# Substitutions in a minibinder against a DUF3168 protein

A helical phenylalanine lay at the heart of the binding site on the target, a DUF3168 domain-containing protein from Sphingomonadaceae. Around it spread a largely nonpolar surface, bordered by strands bearing an aspartate and an arginine. Every structure and outcome described here was computed, and none was measured.

Target sequence: MMFADVAAEIALAFSGAGLGAYFDAEARWPGQPVTDDGGSIVTPGTPIVLPCSVQVDAVTEAMRGDADYRDRDVRLLVLRSTLGGDLDTDAVVQVLAGPHEGAWSLQSVSGDPMGVYWECRGRRA

Starting binder, 64 residues: QRKKRRFIADSYRDLFIEAVKQMGEDSDGNNPDYILELELPKKGKLVSLYRDENGKLIVEVEKL

Folding the sequences together gives this model.
């Protein structure tokens, strides 16, 4: 069994047991329009939207040391098993409900070695 | 009586990572029949994690 399958199973069980709150979210990337030589849009950009599950937590000490850190930044932990693609700082994570509802820009994105999370420093957009 | 492995986690995120590590390493066909006990002293909780006879993942939470 791969770590991602085990991670999804444990996340479901831990969420049910109240061991860390997980929230429904969407990772959203803007589309890029195609233009002609005159700058007219030939093909409108299509946003990419992927559903995912996220946990919101306090930033790490390493994150507090970032030069661009702000006091209201949070740690967003996007479960890789719930996201159907790679995450990067071009995405905005939209939390769909709960106390963290809203748009979060991603100031940093890193993956853990086991492929369990995308670990992000998030900022209200 | 099942063997117990005990670890300490300082946060819910560390709890989850340790659980995935231990359960992922043990699910590759060796069939180690133990209970994973994860202490969260900063939350005052002890989490027991194991599989039942049907392979279903069971989570039990106690106060420390």

That phenylalanine, target F14, touched L15, F16 and A19 in the binder's first helix, as well as L49 and V59 in its third and fourth strands. Each variant was built on the running best, initially the starting design, and compared with it.

## Y12T

Y12T, in the binder's first helix, ranked lower. The tyrosine had rested against target L19 and G20. Threonine still touched L19 and hydrogen-bonded to its backbone, but lost G20, while binder L15 and A19 also lost packing. The new bond apparently could not make up for the missing ring.

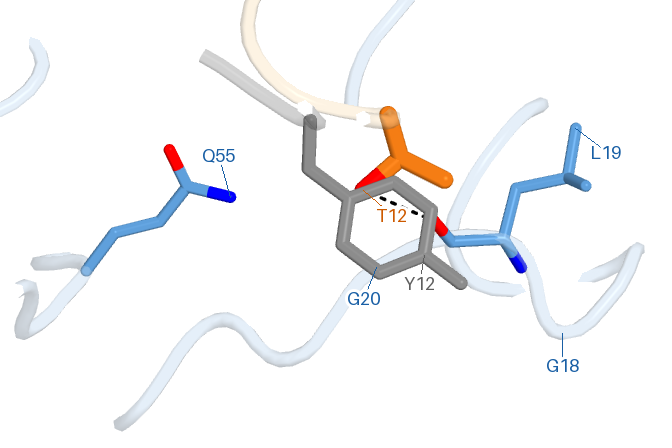
Y12T, with the old side chain gray, the new one orange, and target G18, L19, G20 and Q55 blue. Only one of the repeated predictions is pictured each time, with dashes for its possible hydrogen bonds; a bond that most other predictions lack is treated as absent in the text.

## K21F and K45E

Together, K21F in the helix and K45E in the third strand gave a poorer predicted binder. Phenylalanine met target M114, as lysine had, while glutamate gave up a glancing contact with target G18 and L19. Binder L15 and A19 lost some packing too. Neither substitution could be blamed alone.

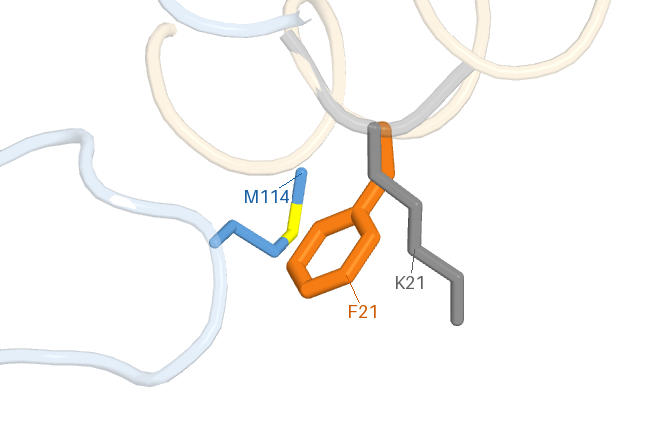
K21F beside target M114.

## L15K

The helix substitution L15K was predicted to be very harmful. Leucine had nestled against target F14 and L19; with lysine, the binder could not be placed reliably. Burying a charge against these nonpolar side chains was probably too costly.

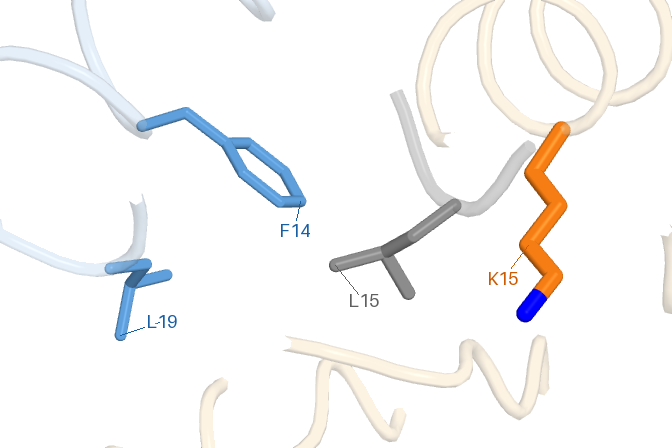
L15K beside target F14 and L19.

## V20T

V20T, further along the helix, ranked far lower. Valine had contacted target A7, and the variant yielded no trustworthy binding geometry. Threonine resembles valine in shape, which suggested that its hydroxyl was poorly tolerated on this nonpolar surface.

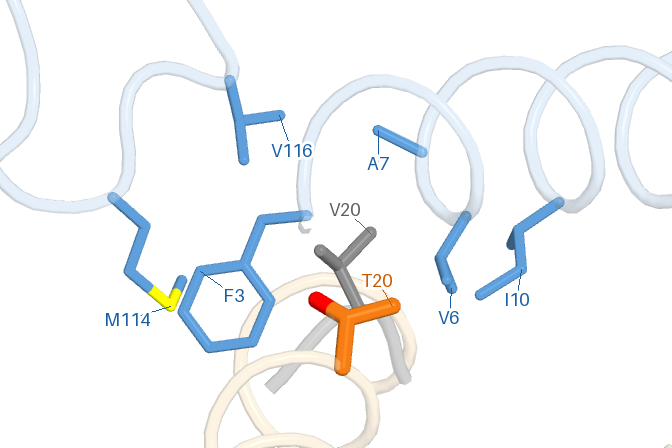
V20T laid onto the earlier design's pose, near target F3, V6, A7, I10, M114 and V116.

## Y12I and K45E

Pairing Y12I with K45E lowered the ranking. Isoleucine touched target F14 and L19 but no longer G20, and binder E45 only grazed target L19. Binder S27 gained a hydrogen bond to the backbone of target M1, while binder L15 and A19 lost packing. Those losses echoed Y12T, although the two substitutions' effects could not be separated.

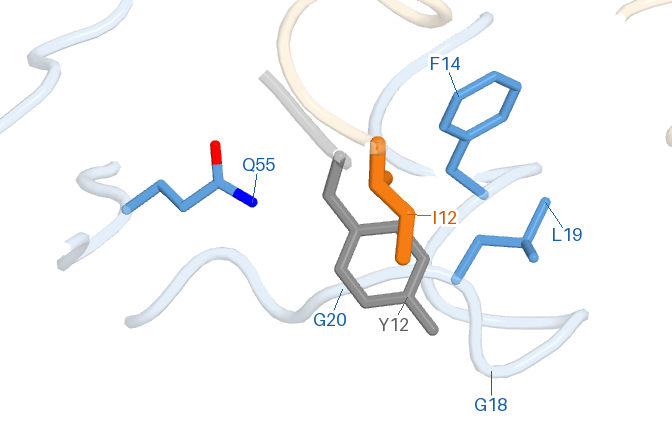
Y12I among target F14, G18, L19, G20 and Q55.

## L57Y

L57Y, in the fourth strand, was predicted to be harmful. Both side chains lay against target E9 and I10, but the variant lost the salt bridge from binder R51 to target E9 and the contact of binder L15 with target L19. The bulkier ring may have disturbed its neighbours, even though binder L49 now reached target I10.

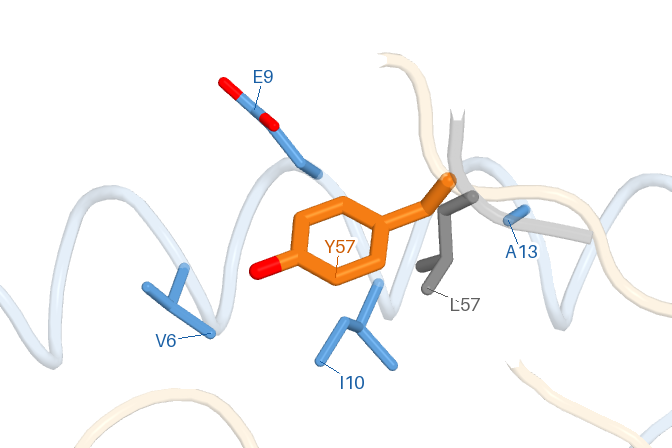
L57Y near target V6, E9, I10 and A13.

## R13A

R13A, in the helix, gave a better predicted binder and became the running best. Arginine had touched target L77 but held its positive charge near target R75. Alanine settled against target D57. Binder S11 gained a hydrogen bond to that aspartate, binder D14 a salt bridge with target R75, and binder I17 a contact with target L77. Removing both bulk and repulsion plausibly let the helix sit closer.

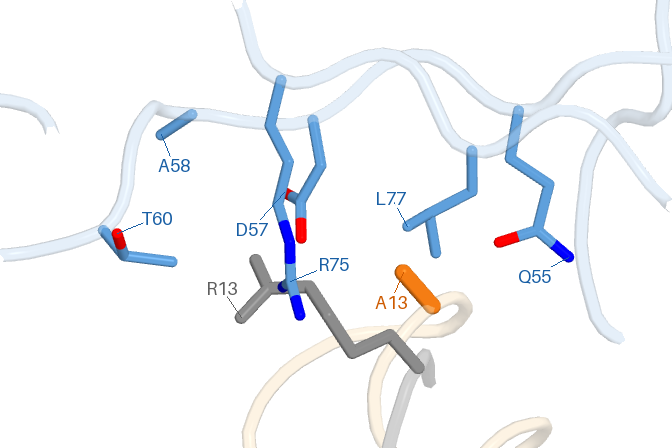
R13A near target Q55, D57, R75 and L77.

## Y12E

With Y12E, the design ranked below the new running best. Glutamate kept the contact with target G20 but not with target L19, which binder L15 also lost. A carboxylate was probably a poor replacement for an aromatic ring beside that leucine.

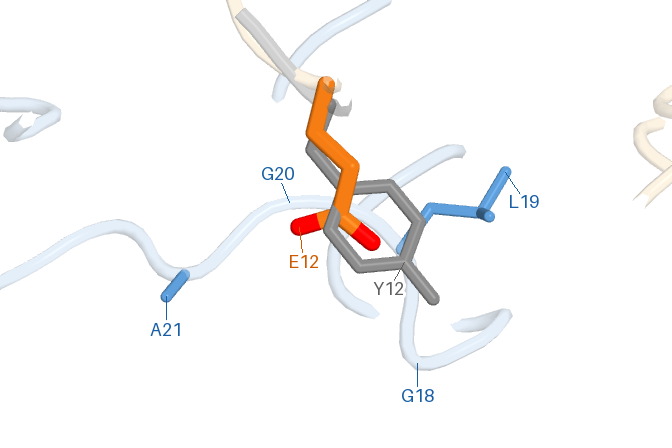
Y12E beside target G18, L19, G20 and A21.

## V47W

V47W, in the third strand, made a much poorer predicted binder. Tryptophan touched target L19, as valine had, but binder V61 lost that same partner. Binder A13 and I17 also parted from target D57 and L77, respectively. Despite new contacts along the fourth strand, the large indole seemed to shift the binder out of place.

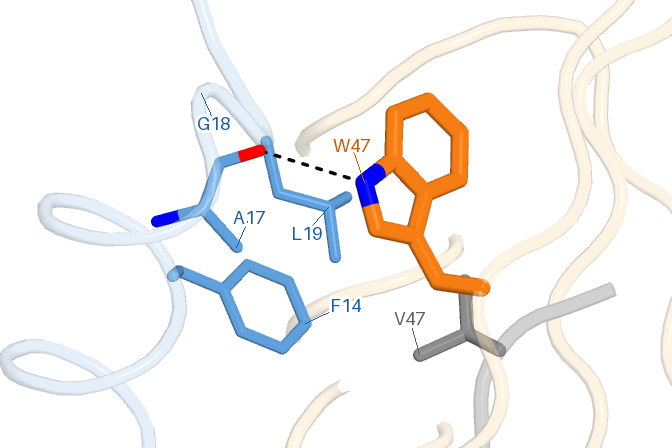
V47W near target F14, A17, G18 and L19.

## F16Y

F16Y, in the middle of the helix, ranked lower. Phenylalanine had occupied a pocket lined by target A7, I10, A11, F14, L79 and V116. Tyrosine hydrogen-bonded to the backbone of target A7 and reached Y117, but stopped packing against A7 and L79. The bond may not have repaid the cost of burying a hydroxyl.

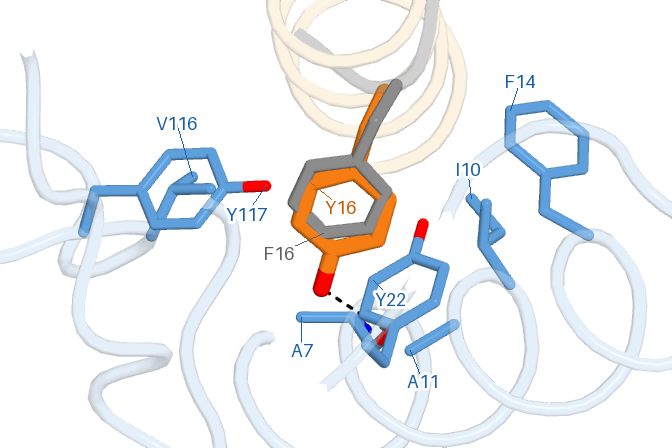
F16Y among target A7, I10, A11, F14, Y22, V116 and Y117.

## S48T

S48T, in the third strand, ranked far higher and was carried forward with R13A. Neither serine nor threonine made lasting contact with the target. Elsewhere, the backbones of binder Y12 and A13 gained hydrogen bonds to target D57, and that alanine also met target R75. Threonine favors strands and may have steadied the binder's sheet, but no direct contact explained the gain.

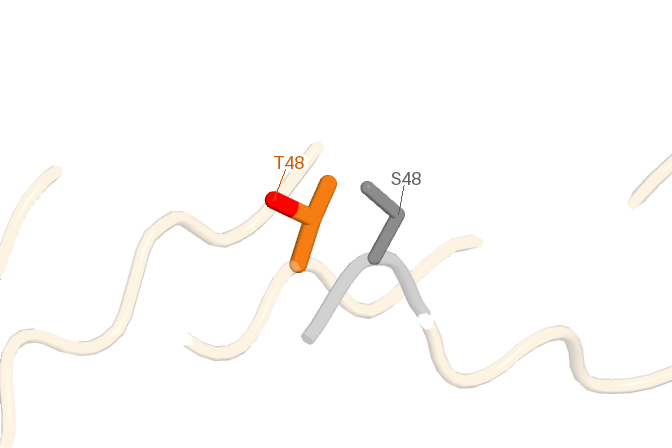
S48T, with no target residue close enough to be drawn.

## A13S

A13S was predicted to be harmless, ranking about level with the running best, which kept alanine. Serine preserved the packing against target D57, R75 and L77 and added a side-chain hydrogen bond to D57. However, its backbone bond to target Q55 disappeared, as did that of binder Y12 to target D57. Gains and losses apparently cancelled.

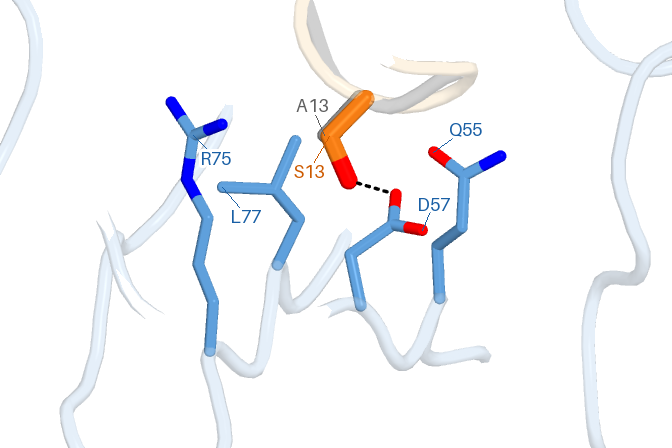
A13S near target Q55, D57, R75 and L77.

## Y12Q

A poorer predicted binder resulted from Y12Q. Glutamine retained the backbone hydrogen bond to target D57 but left target L19 and G20, and binder A13 lost its bond to target Q55. As with the earlier replacements, the aromatic ring seemed the better cover for this target loop.

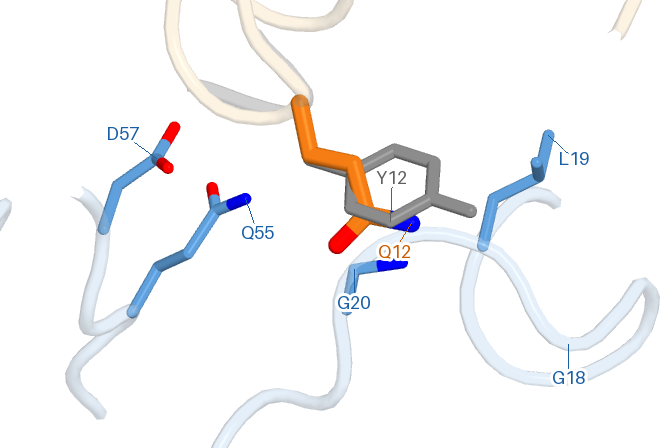
Y12Q near target G18, L19, G20, Q55 and D57.

## L15M and V20A

The helix substitutions L15M and V20A were jointly predicted to be very harmful. Methionine kept leucine's contacts with target F14 and L19. Valine had by now fitted against target A7, I10, M114 and V116, a patch that alanine only brushed. Backbone bonds from binder Y12 to target D57 and binder A13 to target Q55 also went. An underfilled patch was a plausible cause, but neither substitution was tested alone.

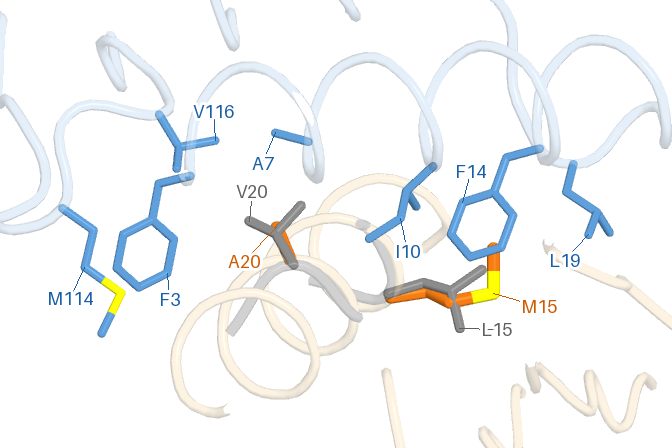
V20A and L15M among target F3, A7, I10, F14, L19, M114 and V116.

## D14S

D14S, also in the helix, ranked far lower. Aspartate had formed a salt bridge with target R75, whereas serine found no consistent partner. The backbone bonds of binder Y12 and A13 to the target vanished too, suggesting that the charge pair had anchored this end of the helix.

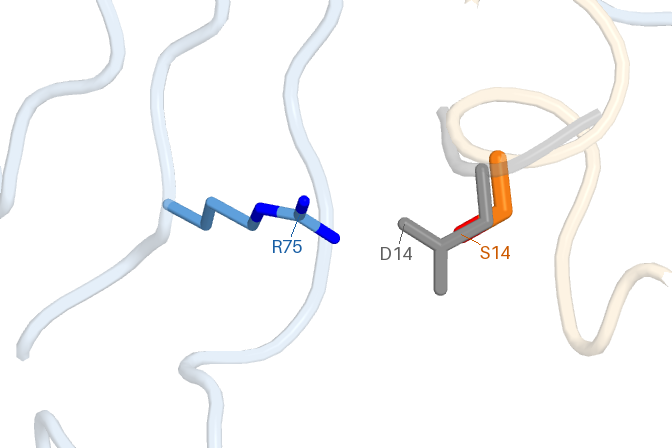
D14S beside target R75.

## Y34H and E53K

Y34H in the second strand and E53K in a loop were together predicted to be helpful, and both were kept. Neither position engaged the target steadily before or after, although binder F16 gained a contact with target Y22. The contacts offered no clear explanation, and neither substitution could be credited alone.

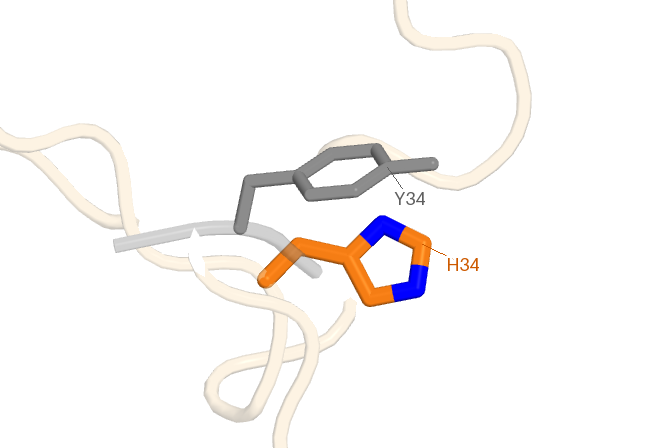
Y34H, with no target residue near enough to be shown.

## The design with R13A, Y34H, S48T and E53K

The overall best carried these four substitutions. It ranked far higher than the starting design, and its interface was predicted with confidence.

Final sequence: QRKKRRFIADSYADLFIEAVKQMGEDSDGNNPDHILELELPKKGKLVTLYRDKNGKLIVEVEKL

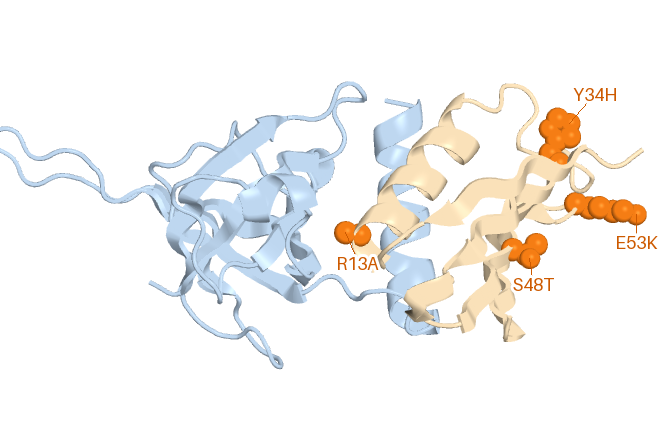
The whole final complex, with the target pale blue, the binder pale orange, and side chains that differ from the start as orange spheres.

## What the target wanted from a binder

The predictions favored a closely fitted nonpolar helix face: binder Y12 over target L19 and G20, binder L15 against target F14 and L19, binder F16 in the hydrophobic pocket, and binder V20 beside target A7 and I10. From the sheet, binder V47, L49, L57, V59 and V61 extended this surface, while binder R51 paired with target E9.

At the polar edge, they favored a small residue at binder position 13, alanine or serine, which left room for backbone bonding to target D57, and an aspartate at binder position 14 to pair with target R75. Threonine at binder position 48 was strongly preferred to serine, apparently for indirect reasons.

They disfavored arginine at binder position 13 beside target R75, loss of the binder's Y12 ring or D14 charge, added charge or hydroxyls in the core at binder positions 15, 16 and 20, and bulky aromatics at binder positions 47 and 57.